A nanobody against ribonuclease VapC

The target was ribonuclease VapC from Hyphomicrobiales: MTLVVDASVVVPWLFDLGNSERSEAALRSDRLIAPDLIMAEIDNAGWKLVQFNGFDRHVVRDAVAHVGQFVEEIVSGVDLRDRALEIALDLGHPVYDCFYLALAESRRCRLATLDVRLARRCAGTSYSDLLNPVG

The starting nanobody, numbered sequentially along its chain, was: QVQLQESGGGLVQAGGSLRLSCAASGSTVSKAIMTWYRQAPGKQREWVATMYRGGFLGYASSVEGRFTLSRDNAKNTVYLQMNSLKPEDTAVYYCNLRRNLVDYWGQGTQVTVSS

Predicted complex (target, then binder):
């Protein structure tokens, strides 16, 4: 079973932040994929942990380098741009999250996310069918 | 109260091996990020190796291929197997447990590698 994952799922698990158990169910799927912007989001989360939460910079650099061990495919945002923008305009939602929805749609799979705002925005639209129930 | 106890250090000839242990109480090693650091006199603390949640392993380039992390969940203990030791590996080795943004440190164990 293939799932698209976003940083809200990966970051708490990778860095053992609170509620990492909720991420574990999604991360046990057979195949995890994500748009390439996930790498920038994970890197920025790691940077914040060093800057504001006392994490060791070497541990953070090593951790982010290991994302490819469980996200099997990173898909170029260039291939997703046109559809991601269309979804963002339909939802009235920032385009960044819509790259994840565009990928899920194109691969006929679902997005696992812990992002409550995105879930609320999708509710009552056909895009809610792209979300994997969490919890 | 989380407590970490390192053991297994000592004096060894270059090319030899040691196994360090970090036994934890008050927290579960399999649900934390477990890291070994080392510090030689007059030097800054150096990252050595990390076991991430889920069992992924990371190593500093200076030790990769020579050092191996492992875990025994029943004993709540993380091990650092150190092979092909060199004089530059001489340091106090510290175990760190990180969970929910809180760090816990052991007292350290001395490793001395003679030529």
């Amino acid at each position: 079973m293939t799932l698209v994952v976003d940083a809200s799922v990966v970051v708490p698990w990778l860095f053992d932040l609170g509620n990492s158990e909720r991420s574990e169910a999604a991360l046990r799927s057979d195949r995890l994929i994500a748009p390439d912007l996930i790498m920038a989001e994970i890197d920025n989360a790691g940077w914040k942990l060093v800057q504001f939460n006392g994490f060791d910079r070497h541990v953070v650099r090593d951790a982010v380098a290991h994302v490819g061990q469980f996200v099997e495919e990173i898909v170029s945002g260039v291939d997703l741009r046109d559809r991601a923008l269309e979804i963002a305009l339909d939802l009235g939602h920032p385009v960044y999250d819509c790259f994840y929805l565009a990928l899920a749609e194109s691969r006929r799979c679902r997005l696992a996310t812990l992002d409550v705002r995105l879930a609320r925005r999708c509710a009552g639209t056909s895009y809610s069918d792209l979300l994997n129930p969490v919890g | 109260q989380v407590q970490l106890q390192e053991s297994g250090g000592g004096l060894v000839q270059a090319g030899g091996s040691l196994r360090l242990s970090c036994a934890a109480s008050g927290s579960t090693v399999s649900k934390a990020i477990m890291t070994w650091y080392r510090q030689a006199p007059g030097k800054q603390r150096e990252w050595v190796a990390t076991m991430y949640r889920g069992g992924f392993l990371g190593y500093a380039s200076s030790v990769e291929g020579r050092f191996t992390l492992s875990r025994d969940n029943a004993k709540n203990t993380v091990y650092l197997q150190m092979n092909s030791l060199k004089p530059e590996d001489t340091a106090v080795y510290y175990c760190n447990l990180r969970r929910n943004l809180v760090d816990y440190w052991g007292q350290g164990t001395q490793v001395t590698v003679s030529s």

All structures and outcomes described here were predicted by computation, and none was measured experimentally.

The first round made the mutation G58Q in CDR2, where the glycine had only grazed Asp62 and His66 on a target helix. As a variant of the parent sequence, the best design up to that point, G58Q was predicted to be a far weaker binder. It could not be placed reliably on the target and was discarded. There was probably too little room beside the helix for a side chain as long as glutamine's.

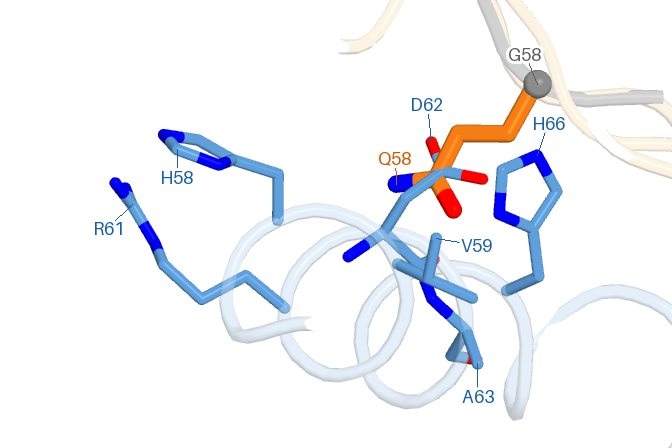
G58Q overlaid on the parent's pose near target Asp62 and His66, with the old residue in gray, the new one in orange and target residues in blue. Only one of the repeated predictions is pictured each time, with dashes for its possible hydrogen bonds; only those that persist from model to model count as bonds in the text.

The second round combined V29I in CDR1, G54W in CDR2 and V102K in CDR3. Neither valine had made lasting contact with the target, and the binder's Gly54 had only brushed target Trp13. The predicted effect on binding was an improvement, and all three mutations entered the parent sequence. Trp54 lay against target Trp13, Leu14 and His66 and hydrogen-bonded to the Leu14 backbone, while Ile29 and Lys102 stayed out of steady contact. The binder's Phe56 left Trp13, and its Leu57 lost a backbone hydrogen bond to His66. Burial of the large indole ring was the likeliest source of the gain, although this round alone could not establish that.

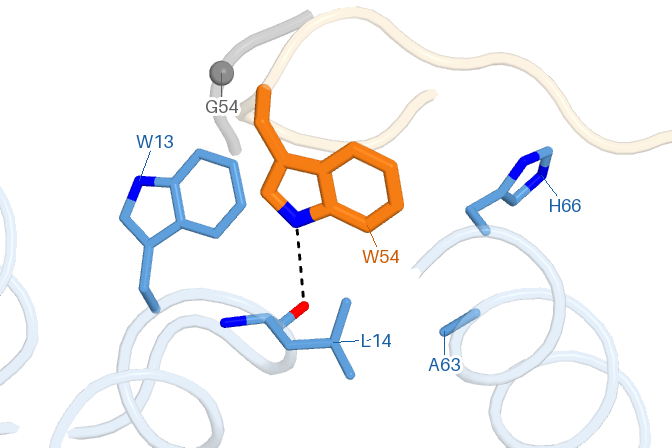
G54W with target Trp13, Leu14, Ala63 and His66.

The third round introduced Y52R, W54A and R98K. Tyr52, in CDR2, had rested on target Asp62, Ala63 and His66, hydrogen-bonding to Asp62 and to the backbone of Val59 and Ala63. Trp54 had covered the patch around Trp13, and Arg98, in CDR3, had lain on target Phe55 while hydrogen-bonding to the backbone of target Asn53 and Gly54. The variant's predicted affinity came out far behind the parent's, and it was dropped. No dependable binding pose emerged. Two aromatic rings and a guanidinium group had been replaced at once, so the loss could not be assigned to any one mutation.

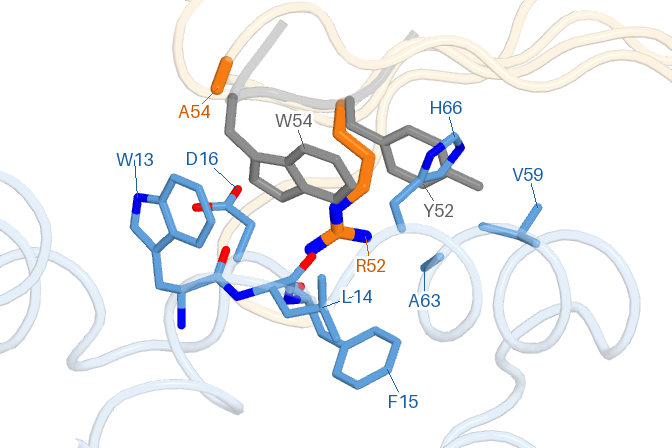
Y52R and W54A overlaid on the parent's pose, near target Trp13, Leu14, Val59, Ala63 and His66.

The fourth round made L57V in CDR2, with N100Y and L101V in CDR3. Leu57 had skimmed target His66, Asn100 had shared a main-chain hydrogen bond with target Asp16, and Leu101 had leaned on target Leu17 and Asn53. In the prediction the changes seemed to hurt, and they were not kept. Val57 remained marginal, Tyr100 traded the hydrogen bond for contact with Leu17, and Val101 scarcely reached target Asn53 and Phe55. The binder's Ile33 also came away from target Phe15. A looser fit of CDR3 was a plausible cause, though no mutation was isolated.

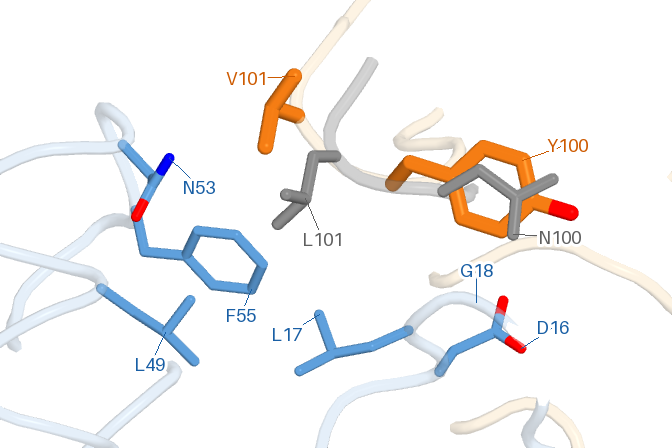
L101V and N100Y with target Asp16, Leu17, Asn53 and Phe55.

The fifth round tested R53K in CDR2, where the arginine had formed salt bridges with target Asp16 and Glu24. Carrying R53K, the nanobody was predicted to bind about as well as the parent sequence, which stayed in place. Lys53 gave up Glu24, but it lay against Asp16, kept that salt bridge and hydrogen-bonded to target Ser20. Either long, positively charged side chain apparently suited this acidic patch.

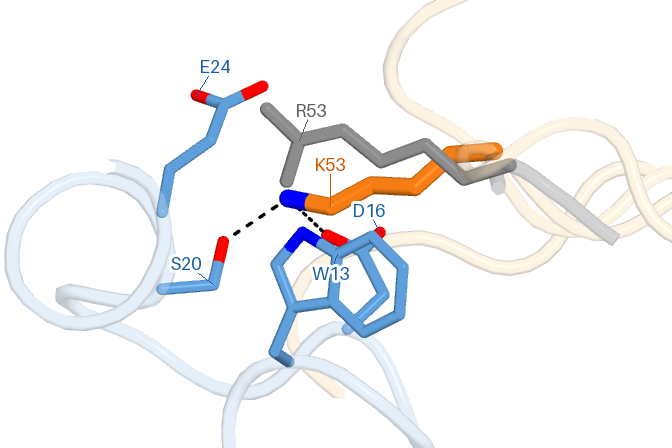
R53K with target Asp16, Ser20 and Glu24.

The sixth round made W54G, removing the ring that had lain against target Trp13, Leu14 and His66. As a variant of the parent sequence, W54G was a far weaker binder in the model and was rejected. It had no trustworthy pose. Because Ile29 and Lys102 were still present, the result pointed to the tryptophan as the valuable part of the second round, presumably through the nonpolar surface it buried. The contacts did not explain why the starting design had found a pose with glycine here.

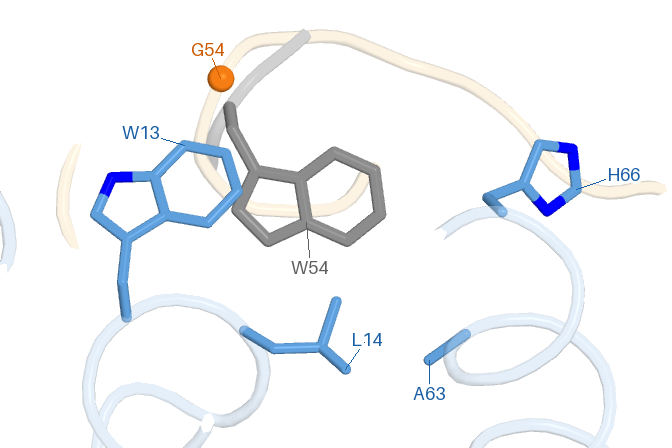
W54G with target Trp13, Leu14, Ala63 and His66.

The seventh round placed I33K in CDR1, where the isoleucine had sat against target Phe15 and Asp16. The computed effect on binding was a large reduction, and the isoleucine stayed. The variant did not settle into a credible complex. Although Asp16 offered an opposite charge nearby, the site probably needed a nonpolar partner for Phe15, and burying a lysine costs it its favorable contact with water.

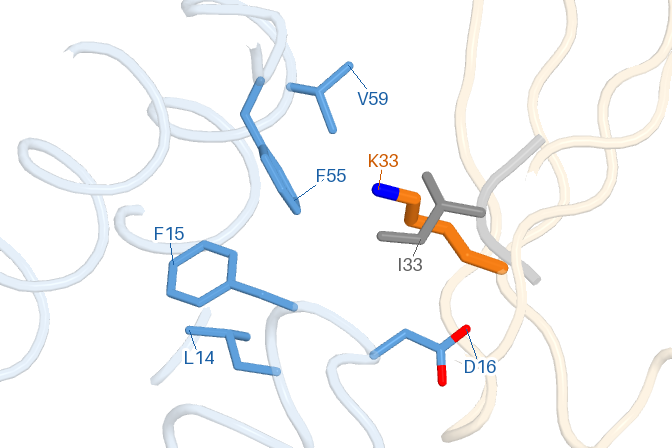
I33K with target Phe15, Asp16 and Val59.

The eighth round combined Y52L, G58A and R99Q. Tyr52 had supplied packing and hydrogen bonds along the target helix from Val59 to His66, whereas Gly58 and the CDR3 residue Arg99 had made only glancing contact with target Asp62 and Asp16, respectively. The predicted affinity fell far behind the parent's, and the variant was set aside. Its position on the target was uncertain. Leucine's lack of a ring or polar group was a reasonable suspect, but the other mutations could have contributed.

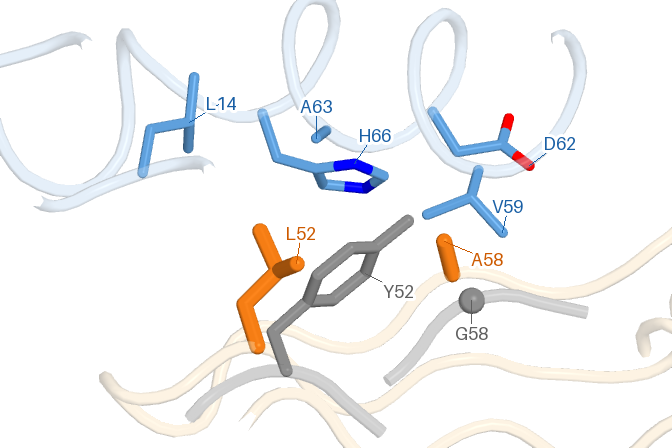
Y52L and G58A with target Val59, Asp62, Ala63 and His66.

The ninth round brought together Y52H, L101G and D103Y. Tyr52 had held the same helix, Leu101 had contacted target Leu17 and Asn53, and Asp103, in CDR3, had just reached target Gly54. Together the changes seemed to do little to predicted binding, and the parent sequence was retained. His52 still rested on Asp62 and Ala63 and hydrogen-bonded to Asp62, without the tyrosine's bonds to the helix backbone. Tyr103 remained peripheral, but the binder's Arg99 gained a salt bridge to target Asp16, and the backbones of Asn100 and Gly101 hydrogen-bonded to that residue. A smaller polar ring therefore appeared tolerable at position 52, perhaps with compensation from CDR3.

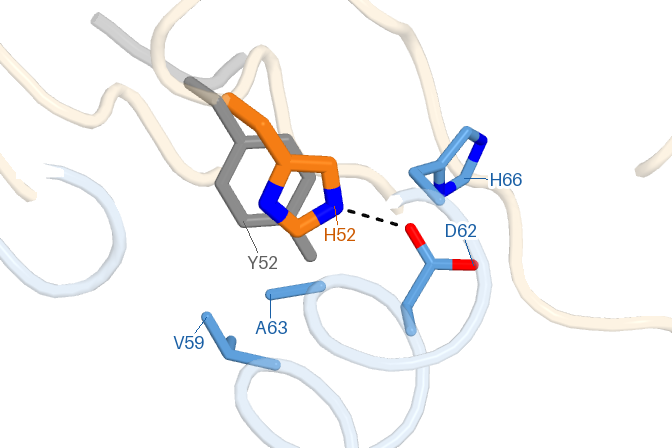
Y52H with target Val59, Asp62, Ala63 and His66.

The tenth round made A32H in CDR1, where the alanine had been in faint contact with target Asp16. Carrying A32H, the nanobody was predicted to be a stronger binder, and it became the parent sequence. His32 hydrogen-bonded to Asp16, which a methyl group could not do, and this probably accounted for some of the gain. Elsewhere, the framework residue Trp47 met target Val59, and Asn100 gained a hydrogen bond to the backbone of target Gly18.

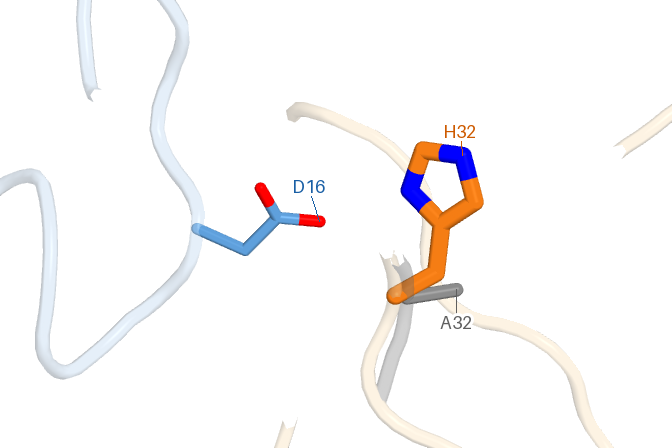
A32H with target Asp16.

The eleventh round tested R98M. The arginine had lain on target Phe55 and hydrogen-bonded to the backbone of target Asn53. As a variant of the parent sequence, R98M was predicted to be a weaker binder and was not adopted. Met98 preserved the contact with Phe55, now joined by the binder's Leu101, but could not donate the hydrogen bond. Nonpolar contact alone seemed insufficient against this target loop.

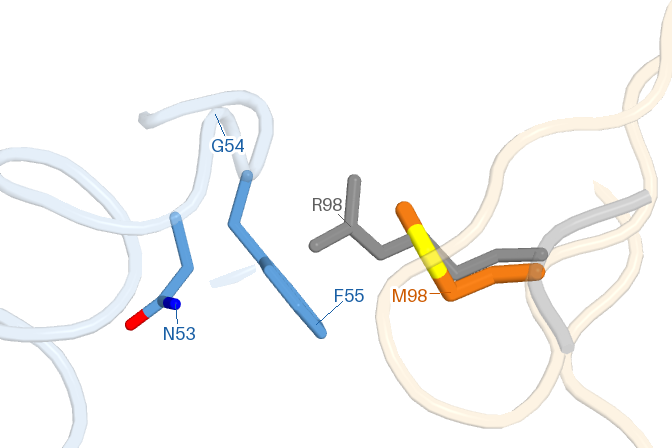
R98M with target Asn53, Gly54 and Phe55.

The twelfth round made T50I in CDR2, where the threonine had lightly touched target Val59. The modelled effect on binding was a large reduction, and the threonine was kept. No convincing pose was found. The old contact was too slight to explain this, though the bulkier isoleucine may have crowded the helix, or the hydroxyl may have helped shape the binder.

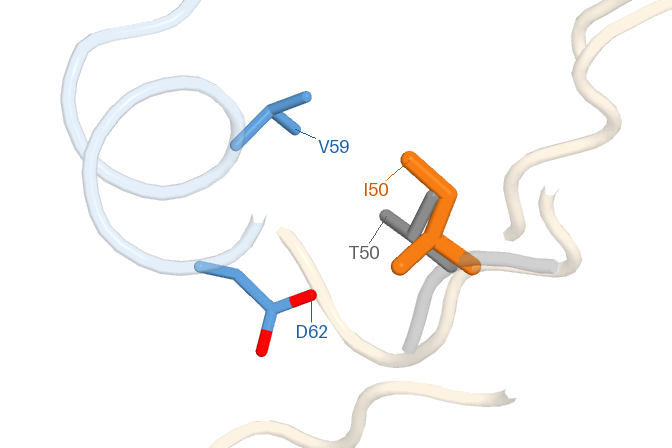
T50I with target Val59 and Asp62.

The thirteenth round tested Y52A, removing the side chain that had lain along target Asp62, Ala63 and His66 and hydrogen-bonded to that helix. The variant's predicted affinity came out far behind the parent's, and it was discarded. Ala52 made no persistent contact. The interface shifted around it, with the binder's Ile33 moving from target Asp16 to Val59, Trp47 leaving Val59, and Arg53 and Leu101 picking up contacts with target Trp13 and Phe55, respectively. These gains evidently did not replace the tyrosine, whose importance this single mutation isolated.

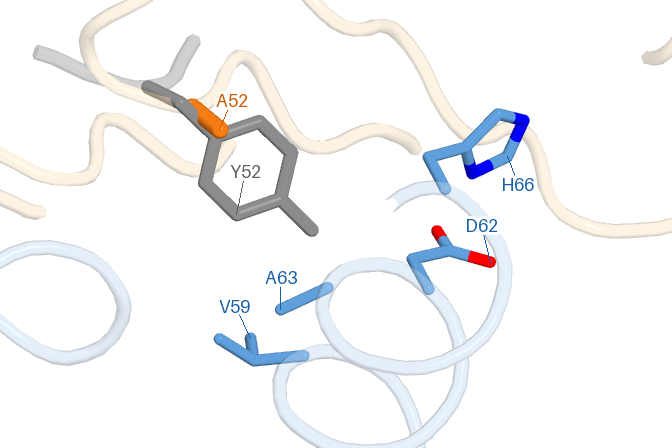
Y52A with target Val59, Asp62, Ala63 and His66.

The fourteenth round made G58S, at the glycine that had grazed target Asp62 and His66. The change seemed to help predicted binding and was carried into the parent sequence. Ser58 sat against Asp62 and hydrogen-bonded to it, while Tyr52 gave up its own bond to that residue. The binder's Thr50 and Tyr52 closed on target Val59, and Trp47 withdrew from Val59 and Asp62. Serine was probably short enough to fit where glutamine had not, while still offering the carboxylate a donor.

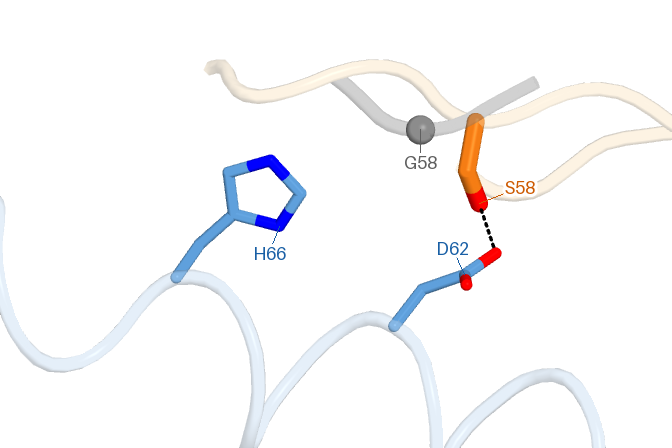
G58S with target Asp62 and His66.

The fifteenth round combined R53M, F56L and N100Y. Arg53 had formed salt bridges with target Asp16 and Glu24, lain against Trp13 and hydrogen-bonded to its backbone. Phe56 had rested on target His66, and Asn100 had hydrogen-bonded to the backbone of target Asp16 and Gly18. Carrying these mutations, the nanobody was expected to be a far weaker binder than the parent sequence, which was retained. Met53 touched Trp13 and Asp16 without any polar bonds, Leu56 still met His66, and Tyr100 lay on Leu17 and Gly18, keeping only the bond to Asp16. Tyr52 regained its bond to Asp62, but Thr50, Ser58 and Leu101 lost packing. Since lysine had been tolerated at position 53, the missing charge was a likely contributor, though it was not tested alone.

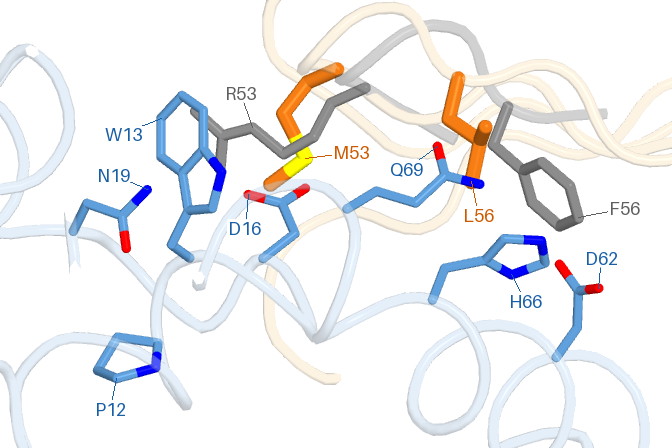
R53M and F56L with target Trp13, Asp16 and His66.

The sixteenth round made I33P, where the isoleucine now contacted target Phe15 and Val59. As a variant of the parent sequence, I33P was predicted to be a far weaker binder and was rejected. It could not be docked with any certainty. Proline probably lacked the reach to span these nonpolar residues, and its rigid backbone may have distorted CDR1.

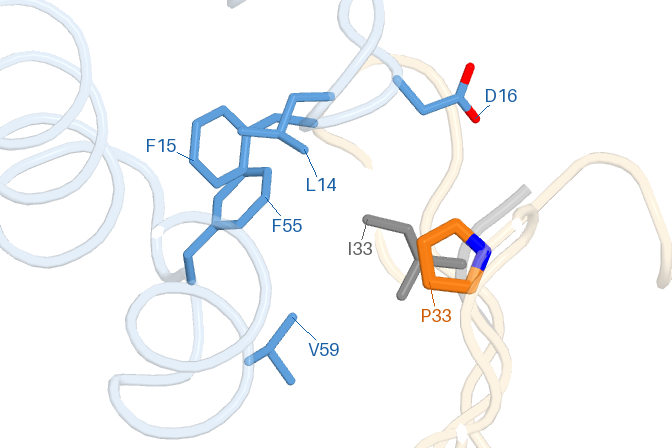
I33P with target Phe15 and Val59.

The best design overall came from the fourteenth round and carried V29I, A32H, G54W, G58S and V102K. It was predicted to bind far better than the starting nanobody, with moderate confidence in the modelled interface.

Its sequence was: QVQLQESGGGLVQAGGSLRLSCAASGSTISKHIMTWYRQAPGKQREWVATMYRWGFLSYASSVEGRFTLSRDNAKNTVYLQMNSLKPEDTAVYYCNLRRNLKDYWGQGTQVTVSS

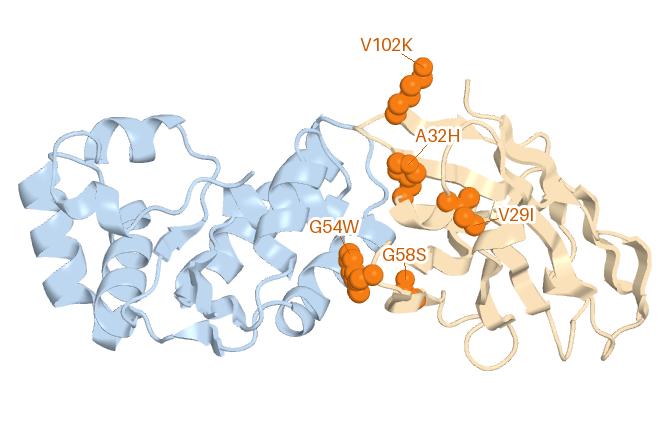
The final complex, with the target in pale blue, the binder in pale orange and the side chains that differ from the start as orange spheres.

The predictions favored an interface centered on CDR2, with tryptophan at binder position 54 covering target Trp13, Leu14, Ala63 and Phe70, and a polar aromatic ring at 52 along the helix bearing Val59 and Asp62. Tyrosine served at 52, and histidine was tolerated alongside other mutations. Beside that helix they favored small hydroxyl-bearing residues, Thr50 and Ser58, while nonpolar Ile33 bridged target Phe15 and Val59.

Around this core, the predictions favored polar partners for the target's acidic side chains and exposed backbone. These were His32 for Asp16, arginine or lysine at 53 for the Asp16 and Glu24 patch, and Arg98 for the loop from Asn53 to Phe55. The framework's Tyr37 and Trp47 met target Asp56 and His58 but were never varied. The predictions argued against stripping the ring from 52 or 54, lengthening 58 to glutamine, enlarging 50 to isoleucine, placing lysine or proline at 33, and exchanging Arg98 for methionine. Methionine at 53 and tyrosine at 100 were also doubtful choices, although each was seen only in combination with other mutations.